Engineer: The target is the urease accessory protein UreE from an unclassified Planococcus, a family known for delivering nickel to urease. What chemical problem does this site pose?

Analyst: It is mixed. Target Lys35, Arg36, Arg39, Arg51 and Arg144 make much of it basic, and His145, His148 and His150 lie nearby. Among them sit greasy or aromatic patches, Ala31, Tyr32, Val34 and Ile37, and at one edge there is an acid, Glu29. A binder has to satisfy all three kinds of surface at once. Every structure and every ranking we discuss is a model's prediction; none has been measured.

Engineer: Here are the sequences. The binder is an antibody Fv, numbered sequentially along each chain.

Target: MIIEKVVTNIEEMDKTEIGKRHIEKVYLESAYLVKRIQRVKTDHGNELGIRLKEARDLVAGDVLFMDDKNMIVIDVLSDDLIVISPRSINEMGNIAHQLGNRHLPAQFEGDDMLVQYDYLVEELLQEMGIPFKREDRKVKKAFRHIGHSHE

Starting binder: VH: EVQLVESGGGLVQPGGSLRLSCVASGLSLSGYEMSWVRQAPGKGLEWVSAIGPTGATTYYSDSVKGRFTISRDSSMNTLYLQMDSLRVEDTAVYFCAREDGVIDGGYYTFPDAFDYWGQGTLVTVSS VL: QSVVTQPPSVSAAPGQKVTISCSGGSFEDDVYSVSWYQQLPGTAPKLLIYDNNKRPSGIPDRFSGSKSGTSATLDITGLQTGDEADYYCGTNDVDLMAYVFGGGTKLTVL

Predicted complex (target, then binder):
Amino acid sequence: MIIEKVVTNIEEMDKTEIGKRHIEKVYLESAYLVKRIQRVKTDHGNELGIRLKEARDLVAGDVLFMDDKNMIVIDVLSDDLIVISPRSINEMGNIAHQLGNRHLPAQFEGDDMLVQYDYLVEELLQEMGIPFKREDRKVKKAFRHIGHSHE
Amino acid sequence: EVQLVESGGGLVQPGGSLRLSCVASGLSLSGYEMSWVRQAPGKGLEWVSAIGPTGATTYYSDSVKGRFTISRDSSMNTLYLQMDSLRVEDTAVYFCAREDGVIDGGYYTFPDAFDYWGQGTLVTVSS
Amino acid sequence: QSVVTQPPSVSAAPGQKVTISCSGGSFEDDVYSVSWYQQLPGTAPKLLIYDNNKRPSGIPDRFSGSKSGTSATLDITGLQTGDEADYYCGTNDVDLMAYVFGGGTKLTVL
């Protein structure tokens, strides 16, 4: 089976429509959410080809296939993250600027900044005295890089 | 200074085992797909194995599948290759390589290109 | 499954232009990108071109790449003796999640 487009996202579905169907999952590393073509295996052992015509990221909850009885849904494997918990807007501004200058992608949840684990970031945060913790967490979206060219 | 440094190569008899390491300094391996690429003496480049950013996903060329095991340790910033049941045709210089993280705004496919390479470690399999 | 083919050698004089070809059936699909690597004697490979035609920082514009149809090319202008090396094209075989190099092209600068 070749999947050429995403049908919908489970977050956009009525819960009763979800409950009518058996859910089969594709577990992906978050970094693979940006890959438009890949071969994947479901938790039931079924093999699929993904070959998106649009240049878009996959996201957690994306529905790859749906009929009356079944749906196939992307779930994202946990990332090894640094969760940065700055104590003030000034502290958040400082660390976001520092990491942005290093071209490190980030996500934000409430007052926290999330980055993928990087020992250089850990050292920087320790030197700056900014509160952080390292944890495994599922993200819904790929981390986006910001920049112009790789160097 | 940015470096990838491979180690663990050496002389081994057919059927033997070696474990290669690749340690990065000044450059993080976390969040990147990593690969081993080998080059037999006088031959071209051959991709051997890749591992996803978390270590949960691994890939192997058919020539090494079932004999080699790739792994990583993000706390140590290190990539490994366990090589078992070695054969004479596994004789090569083994490079570790990082897949590039191309940066641009909007929706992007990461190009599958290797932007950082170590200098390699020699594995010789002979009787 | 990608089969990627390069000529085994090319040569040209200093100051001239050379074109190194790389053929692959999958290259017609625009989701397949081609990269080029330079390997100077006794050294590790170095990325020259990614995403068909983009140069990393520090690669001079006398190196250029393109992809059209089933073919990709690396053009090198203003050849220097220091360009004498092996050149490899590479692409991801996305059906197998495997990487494929061409066989390599030895460039001789005479």
């Amino acid at each position: 089976m070749i999947i050429e487009k995403v049908v919908t996202n489970i977050e956009e579905m009525d819960k009763t429509e979800i409950g009518k169907r058996h859910i089969e999952k594709v577990y992906l590393e978050s970094a693979y959410l940006v890959k438009r073509i890949q071969r994947v295996k479901t938790d039931h052992g079924n093999e699929l080809g993904i070959r998106l015509k649009e240049a878009r990221d996959l996201v957690a909850g994306d529905v790859l296939f749906m009929d009356d009885k079944n749906m196939i849904v992307i779930d994202v494997l946990s990332d090894d993250l640094i969760v940065i918990s700055p104590r003030s807007i000034n502290e958040m501004g400082n660390i976001a600027h520092q990491l942005g200058n290093r071209h490190l992608p980030a996500q934000f949840e409430g007052d926290d900044m999330l980055v993928q684990y990087d020992y250089l970031v850990e050292e920087l945060l320790q030197e700056m005295g900014i509160p952080f913790k390292r944890e495994d967490r599922k993200v819904k979206k790929a981390f986006r890089h910001i920049g112009h060219s790789h160097e | 200074e940015v470096q990838l440094v491979e180690s663990g190569g050496g002389l081994v008899q057919p059927g033997g085992s070696l474990r290669l390491s690749c340690v990065a300094s000044g450059l993080s391996l976390s969040g990147y797909e990593m690969s081993w690429v080998r080059q037999a003496p006088g031959k071209g480049l051959e991709w051997v194995s890749a591992i996803g950013p978390t270590g949960a996903t691994t890939y192997y060329s058919d020539s090494v599948k079932g004999r080699f095991t790739i792994s990583r340790d993000s706390s140590m910033n290190t990539l490994y290759l366990q090589m078992d049941s070695l054969r004479v045709e596994d004789t090569a210089v083994y490079f570790c390589a990082r897949e590039d993280g191309v940066i641009d705004g909007g929706y992007y496919t990461f190009p599958d290109a290797f932007d950082y390479w170590g200098q390699g470690t020699l594995v010789t399999v002979s009787s | 499954q990608s089969v990627v083919t390069q000529p085994p050698s090319v040569s040209a004089a200093p100051g001239q232009k050379v074109t190194i070809s790389c053929s692959g059936g999958s290259f017609e699909d625009d989701v397949y990108s081609v990269s080029w690597y330079q390997q100077l004697p006794g050294t590790a490979p170095k990325l020259l071109i990614y995403d068909n035609n983009k140069r990393p920082s520090g690669i001079p514009d006398r190196f250029s790449g393109s992809k059209s149809g089933t073919s990709a090319t690396l053009d090198i202008t203003g050849l220097q003796t220091g360009d004498e090396a092996d050149y490899y094209c590479g692409t991801n075989d996305v059906d197998l999640m495997a990487y494929v190099f061409g066989g390599g092209t030895k460039l001789t600068v005479l």

The starting design is our first reference. Round one combines three heavy-chain substitutions: Pro53Asn and Thr57Asn in CDR-H2, and Asp104Ala in CDR-H3. What happens?

Analyst: The set is predicted to be neutral, so the reference stays. Pro53 rests on target Ala31 and Tyr32. Asn53 keeps Ala31 and adds hydrogen bonds to target Glu29, Ser30 and Asp79. Asn57 still hydrogen-bonds Glu29 but no longer packs against Tyr32. Residue 104 makes only slight contact either way. The new polar contacts may offset the lost packing, along with contacts to His150 lost elsewhere.

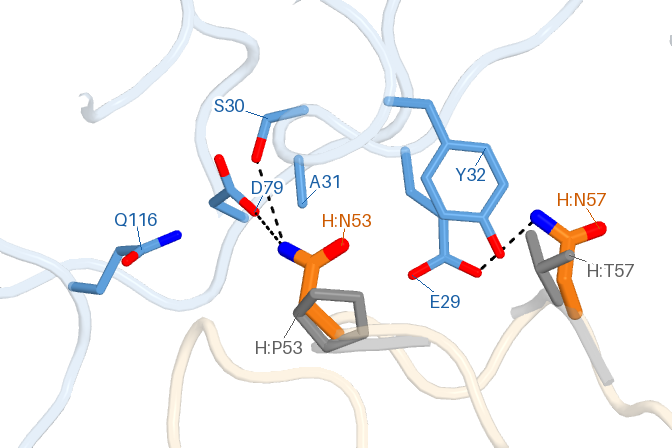
Heavy-chain Pro53Asn and Thr57Asn near target Glu29, Ala31 and Tyr32, with old side chains gray, new ones orange and target residues blue. These views use one predicted model apiece and draw its polar contacts as dashes; some don't hold up in repeat predictions, and the text doesn't count them.

Engineer: Next, two heavy-chain substitutions: Thr54Ser in CDR-H2 and Val102Pro in CDR-H3.

Analyst: This pair ranks better than the reference and replaces it. Ser54 keeps both of Thr54's hydrogen bonds to target Glu29, one from the backbone and one from the side chain, but gives up the packing. Val102 only grazes target His145, and Pro102 has no lasting contact. Contacts to His150 disappear too. The interface looks thinner, so the contacts don't explain the gain, and neither substitution can claim it alone.

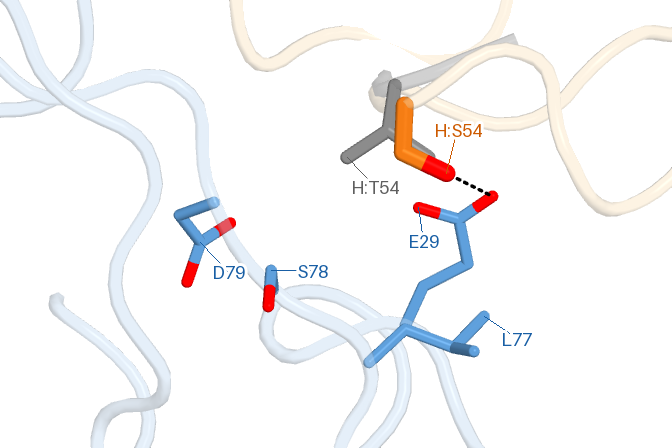
Heavy-chain Thr54Ser beside target Glu29, Leu77 and Ser78.

Engineer: Staying in CDR-H3, the next round pairs heavy-chain Gly101Leu with Ile103Thr.

Analyst: No real change is predicted, and the reference holds. Gly101 has no steady partner on the target, while Leu101 packs against His145. Ile103 lightly touches Arg144 and His145, and Thr103 loses that touch. One gain and one loss, both small, may simply cancel.

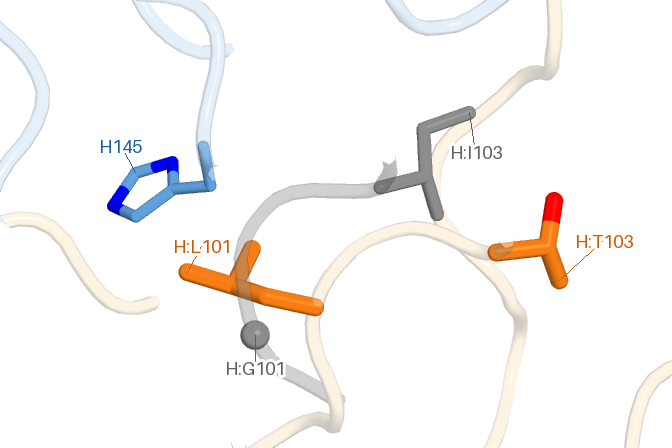
Heavy-chain Gly101Leu and Ile103Thr near target His145, with the old binder laid onto the new pose.

Engineer: Now a large residue in CDR-H2, heavy-chain Ser54Tyr, together with Tyr107Ile in CDR-H3.

Analyst: The double variant is less likely to bind, by the model, and is not kept. Tyr54 retains the backbone hydrogen bond to target Glu29 but loses the side-chain one, reaching instead to Asp80 and Gln116. Nearby, heavy-chain Thr57 also loses its hydrogen bond to Glu29. Tyr107 brushes Arg36, Ala55 and Arg56; Ile107 touches nothing steadily. Tyr54 may be too big for a spot where serine fits closely, though the two changes aren't separated.

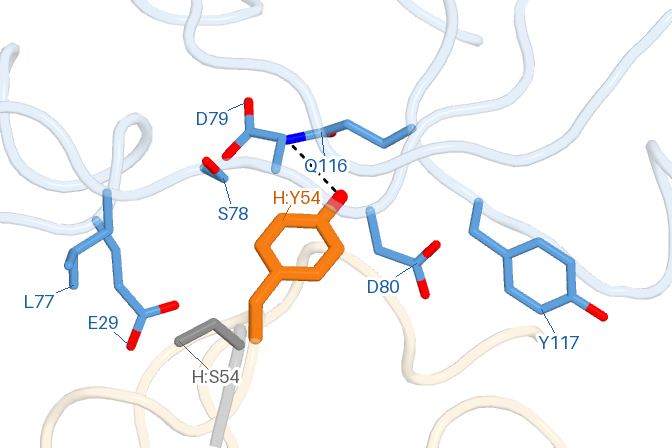
Heavy-chain Ser54Tyr near target Glu29, Asp80 and Gln116.

Engineer: A single substitution this time: heavy-chain Phe110Tyr in CDR-H3.

Analyst: It is predicted to be beneficial and becomes the reference. Because it stands alone, the credit is clear. Phe110 only skims target Val34 and Lys35, whereas Tyr110 packs on both. Elsewhere, heavy-chain Pro102 now meets Val34, and light-chain Asp95 forms a salt bridge with Arg39. Tyrosine is aromatic yet carries a polar hydroxyl, which probably suits a greasy residue beside a charged one.

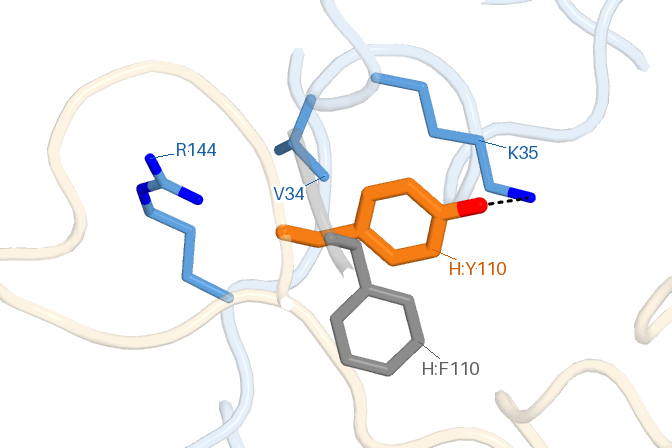
Heavy-chain Phe110Tyr near target Val34, Lys35 and Arg144.

Engineer: The following round reverses that change, heavy-chain Tyr110Phe, and adds Ile103Val and Tyr108Val, all in CDR-H3.

Analyst: It ranks worse, and the reference is unchanged. Phe110 packs on target Lys35 but no longer on Val34. Val103 actually gains contacts, a backbone hydrogen bond to Arg144 and packing on Gly147, and Val108 still makes only glancing ones. The weaker packing at 110 is a likely contributor, in line with the single substitution, but three changes are mixed here.

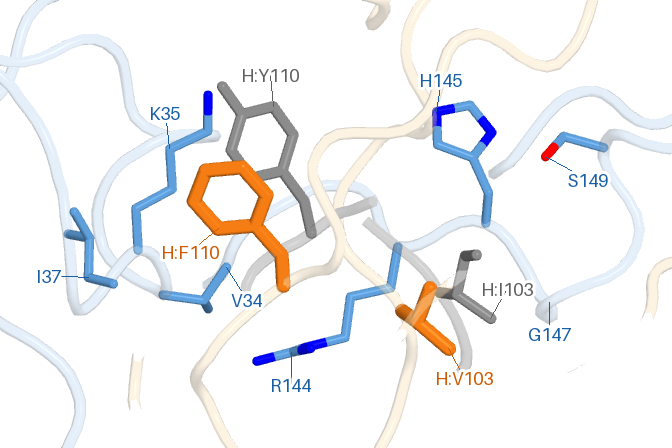
Heavy-chain Tyr110Phe and Ile103Val near target Val34, Lys35, Arg144 and Gly147.

Engineer: What about heavy-chain Ser54Ala in CDR-H2 and Asp115Glu in CDR-H3, with light-chain Tyr50Trp in the framework?

Analyst: About level with the reference, which is retained. Ala54 loses the side-chain hydrogen bond to target Glu29 but keeps the backbone one and packs there. Glu115 loses Asp115's contact with His148. Light-chain Trp50 gives up Tyr50's packing on His148 and hydrogen bond to Ser149. New backbone hydrogen bonds, from heavy-chain Ala56 to Glu29 and between Asp104 and His145, may compensate.

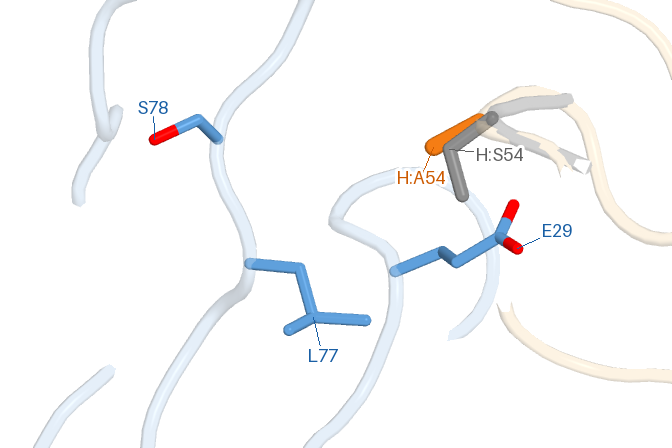
Heavy-chain Ser54Ala beside target Glu29, Leu77 and Ser78.

Engineer: Then three heavy-chain substitutions: Leu27Thr in CDR-H1, Ser54Asp in CDR-H2 and Tyr107Lys in CDR-H3.

Analyst: By the model this is far less likely to bind, and the reference remains. No reliable interface is predicted, so there are no new contacts to read. In the reference, Ser54 hydrogen-bonds target Glu29, Tyr107 skims Arg36 and Ala55, and Leu27 has no steady contact. Like charges are the probable trouble: Asp54 would face an acid, and Lys107 would sit near an arginine. Which matters more is unresolved.

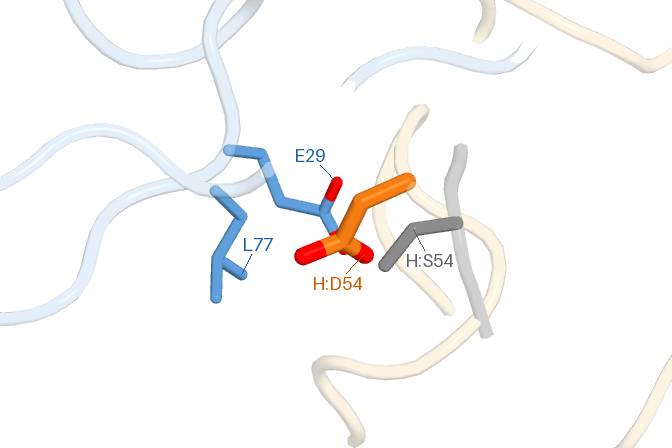
Heavy-chain Ser54Asp near target Glu29 and Leu77, with the variant laid onto the earlier design's pose.

Engineer: Next come heavy-chain Asp104Gln in CDR-H3 and light-chain Asp95Ser in CDR-L3.

Analyst: The pair is predicted to be neutral; nothing is carried forward. Asp104 barely meets target Arg144 and His145, while Gln104 packs on both and shares a backbone hydrogen bond with His145. Light-chain Ser95 loses Asp95's salt bridge with Arg39. The better contacts at 104 may pay for the lost charge pair.

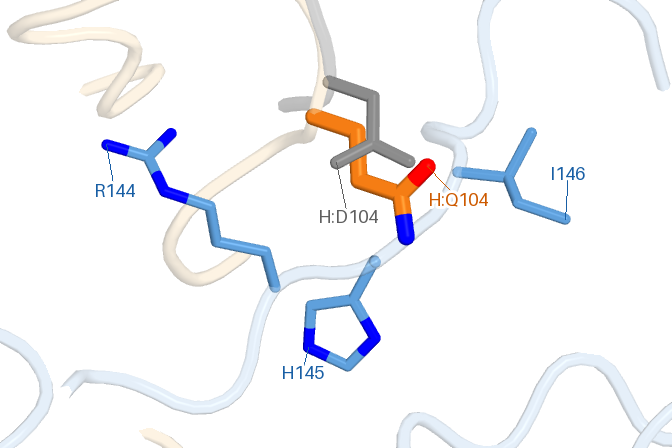
Heavy-chain Asp104Gln near target Arg144, His145 and Ile146.

Engineer: Back to CDR-H2 for a heavy-chain trio: Gly52Asn, Pro53Asn and Tyr59Val.

Analyst: This one ranks worse, leaving the reference in place. The binder shifts on the target. Gly52's backbone hydrogen bond to target Tyr32 gives way to packing by Asn52. Asn53 hydrogen-bonds Glu29 and Tyr32 but no longer packs on Ala31. Val59 lies against Arg39 instead of Tyr32. Replacing an aromatic ring with small valine may loosen the hold on Tyr32, though the shift blurs any single cause.

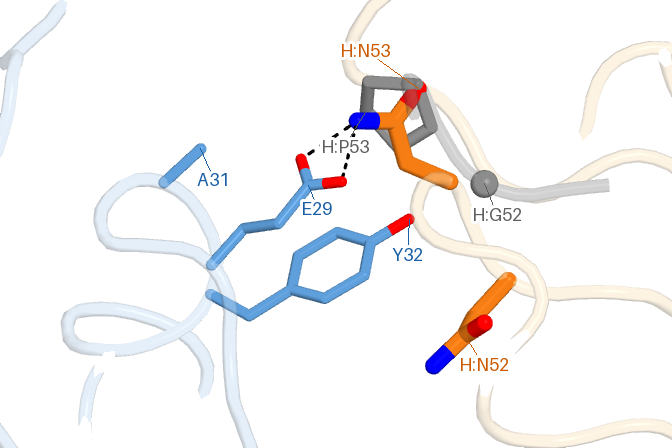
Heavy-chain Gly52Asn and Pro53Asn near target Glu29, Ala31 and Tyr32.

Engineer: Now heavy-chain Leu27Ser in CDR-H1 with light-chain Asp95Gln in CDR-L3.

Analyst: Predicted to be deleterious, so the reference stands. Ser27 merely brushes target Leu120, where Leu27 has no steady contact. Light-chain Gln95 is uncharged and loses the salt bridge with Arg39. Heavy-chain Glu33 also stops packing on Tyr32. The lost salt bridge can't be the whole story, because Asp95Ser loses it too in a round with no net cost. The contacts leave this result partly unexplained.

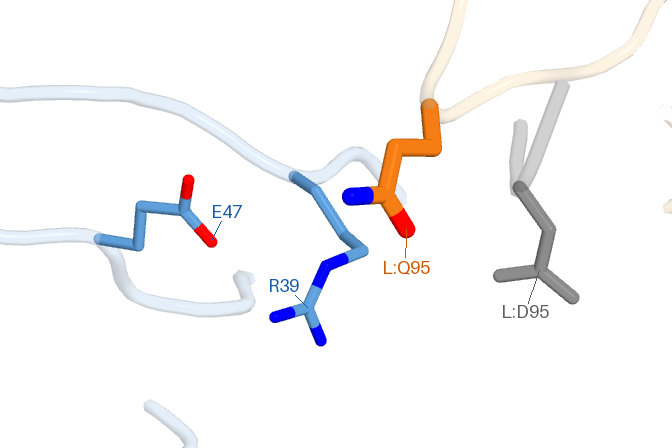
Light-chain Asp95Gln near target Arg39 and Glu47, with the old binder laid onto the new pose.

Engineer: Try an acid in CDR-H2, heavy-chain Gly52Glu, plus light-chain Tyr50His in the framework.

Analyst: The combination is less likely to bind, by the model, and the reference doesn't move. Glu52 packs on target Glu29 and Tyr32, placing two negative charges close together, and Gly52's backbone hydrogen bond to Tyr32 is gone. Light-chain His50 keeps only a faint touch on Ser149. Repulsion between the two glutamates is a reasonable suspect, but the light-chain losses come with it.

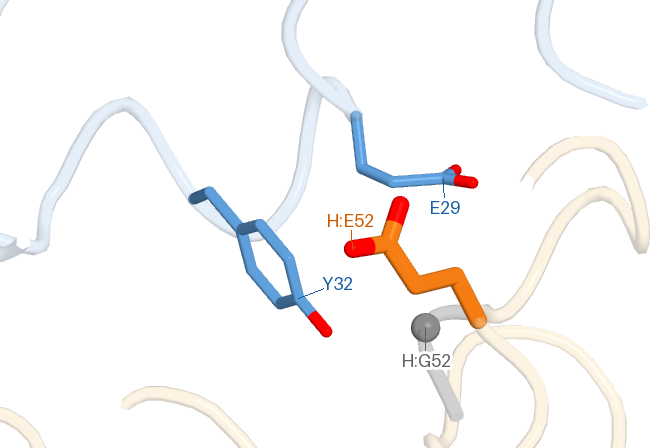
Heavy-chain Gly52Glu near target Glu29 and Tyr32.

Engineer: This round brings back heavy-chain Asp104Gln, now with Tyr108Asp in CDR-H3 and light-chain Val31Gly in CDR-L1.

Analyst: It ranks better and becomes the reference. Gln104 again packs on target Arg144 and pairs with His145 through the backbone. Tyr108 barely touches Arg36, whereas Asp108 packs on it and forms a salt bridge. Light-chain Gly31 gives up most of Val31's contact with Ile37, and heavy-chain Glu33 loses its salt bridge with Lys35. The new opposite-charge pair at Arg36 is the most plausible source of the gain, but it isn't isolated.

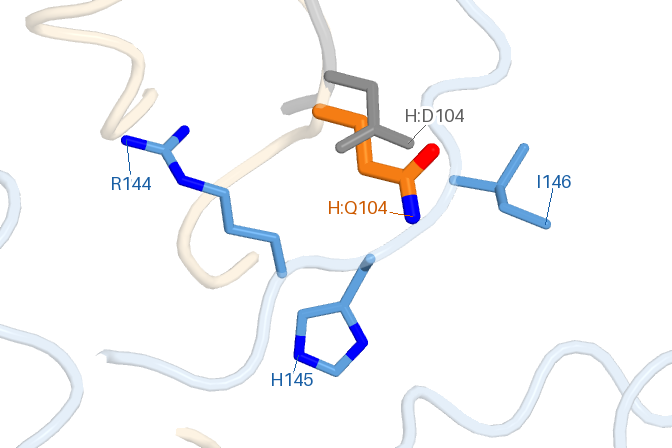
Heavy-chain Asp104Gln near target Arg144, His145 and Ile146.

Engineer: Next, heavy-chain Asp112Glu in CDR-H3 and light-chain Ser57Asp in CDR-L2.

Analyst: The pair is predicted to be beneficial and is carried forward as the reference. Glu112 keeps the salt bridge with target Lys35, one acid standing in for another. Light-chain Ser57 only grazes His148, Ser149 and His150, while Asp57 packs on His148. Heavy-chain Asp100 also gains a hydrogen bond to His145. An acid near histidines may be favorable, though the two substitutions share the credit.

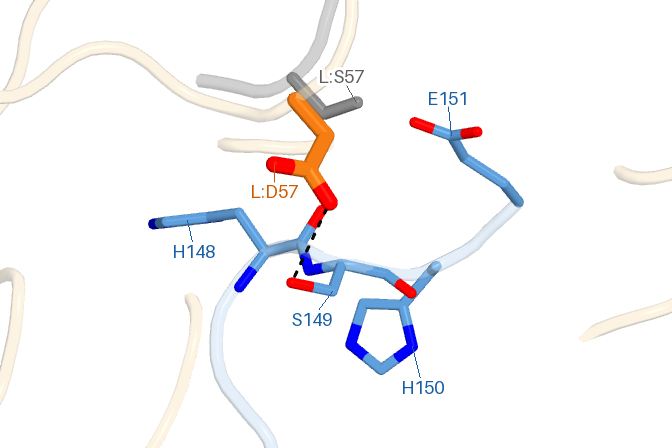
Light-chain Ser57Asp near target His148, Ser149 and His150.

Engineer: Then three heavy-chain CDR-H3 substitutions: Asp100Arg, Pro102Arg and Asp108Gly.

Analyst: The set ranks worse, and the reference survives. Arg100 loses Asp100's hydrogen bond to target His145. Pro102 packs on Ala31, Val34 and Arg144 and pairs with His145 through the backbone; Arg102 keeps only Val34. Gly108 retains a backbone hydrogen bond to Arg36 but has no side chain for the salt bridge. Trading acids away and adding arginines probably suits this basic surface poorly, even though Glu33 regains Lys35.

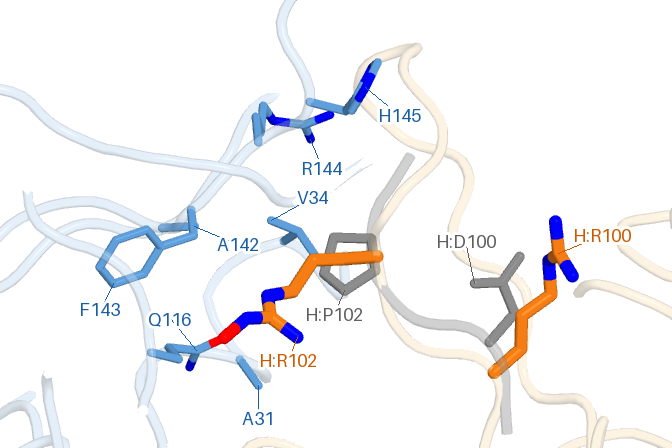
Heavy-chain Asp100Arg and Pro102Arg near target Ala31, Val34, Arg144 and His145.

Engineer: And heavy-chain Asp100Gly and Gln104Arg in CDR-H3, with light-chain Asp57Asn in CDR-L2?

Analyst: Predicted to be deleterious; the reference is kept. The binder shifts again. Gly100 loses the hydrogen bond to target His145. Arg104 leaves Arg144 and His145 for Gln116, and light-chain Asn57 drops His148. Pro102 loses most of its contacts as well. Repulsion between Arg104 and Arg144 could help drive the shift, but the other two changes also remove contacts.

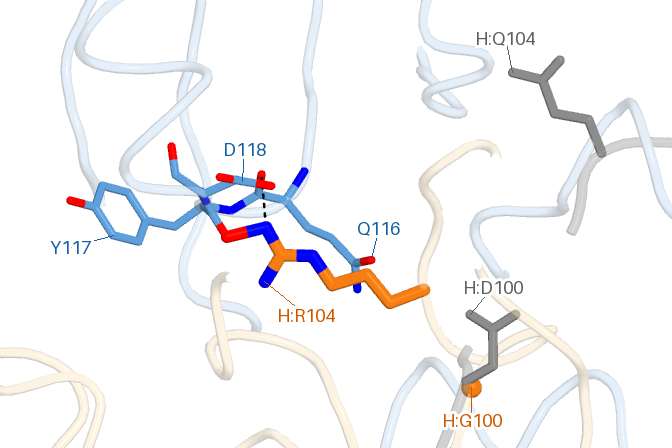
Heavy-chain Asp100Gly and Gln104Arg near target Gln116, Tyr117 and Asp118, with the old binder laid onto the new pose.

Engineer: One more set: heavy-chain Ser30Glu in CDR-H1 and Ser54Asp in CDR-H2, with light-chain Asp95Gly in CDR-L3.

Analyst: It ranks far worse than the reference, again with no dependable interface predicted. The reference's Ser30 hydrogen-bonds the backbone of target Tyr117, Ser54 bonds Glu29, and light-chain Asp95 only skims Arg39. Asp54 would again confront Glu29, so like-charge repulsion is the likeliest reason, shared with an unknown contribution from Glu30.

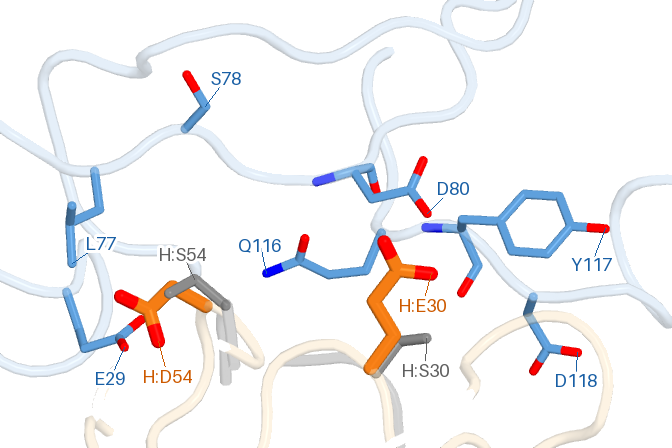
Heavy-chain Ser30Glu and Ser54Asp near target Glu29, Tyr117 and Asp118, with the variant laid onto the earlier design's pose.

Engineer: So which design finishes on top, and how does it differ from the start?

Analyst: The reference from the Asp112Glu and Ser57Asp round is the overall best, and it ranks far better than the start. It carries heavy-chain Thr54Ser, Val102Pro, Asp104Gln, Tyr108Asp, Phe110Tyr and Asp112Glu, and light-chain Val31Gly and Ser57Asp.

Final binder: VH: EVQLVESGGGLVQPGGSLRLSCVASGLSLSGYEMSWVRQAPGKGLEWVSAIGPSGATTYYSDSVKGRFTISRDSSMNTLYLQMDSLRVEDTAVYFCAREDGPIQGGYDTYPEAFDYWGQGTLVTVSS VL: QSVVTQPPSVSAAPGQKVTISCSGGSFEDDGYSVSWYQQLPGTAPKLLIYDNNKRPDGIPDRFSGSKSGTSATLDITGLQTGDEADYYCGTNDVDLMAYVFGGGTKLTVL

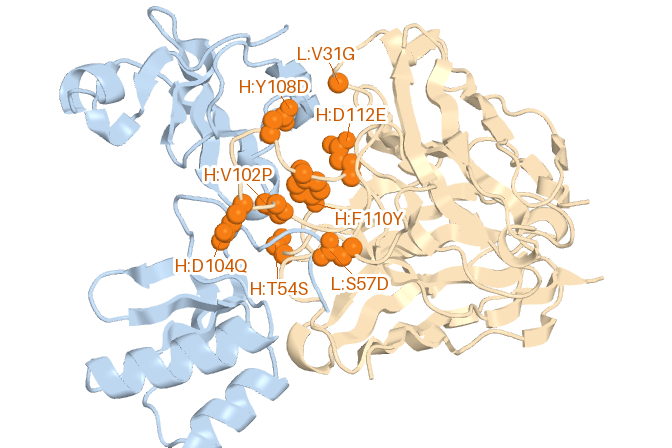
The whole final complex, target pale blue and binder pale orange, with side chains that differ from the start shown as orange spheres.

Engineer: What does this target want from a binder?

Analyst: The predictions favor a CDR-H3 that carries most of the interface. At heavy-chain 110 they favor tyrosine over phenylalanine, packed on target Val34 and Lys35; this is the clearest lesson, since it was tested alone. Acids suit the basic surface: Asp108 for Arg36, and Asp or Glu at 112 for Lys35. Pro102 and Gln104 fit around Arg144 and His145, and arginine at either position appears only in sets that rank worse. Asp100 looks worth keeping for His145.

In CDR-H2, residue 54 should be small and uncharged beside Glu29. Serine works, alanine appears in a neutral set, tyrosine in a worse one, and aspartate in both of the far worse ones. Glu52 raises the same like-charge concern.

On the light chain, Asp57 near His148 is favored, with less certainty. Asp95 is unsettled: serine there comes with no net cost, but glutamine and glycine come in losing sets. Most of these substitutions were tested together, so apart from Phe110Tyr, treat each as a lead to test singly.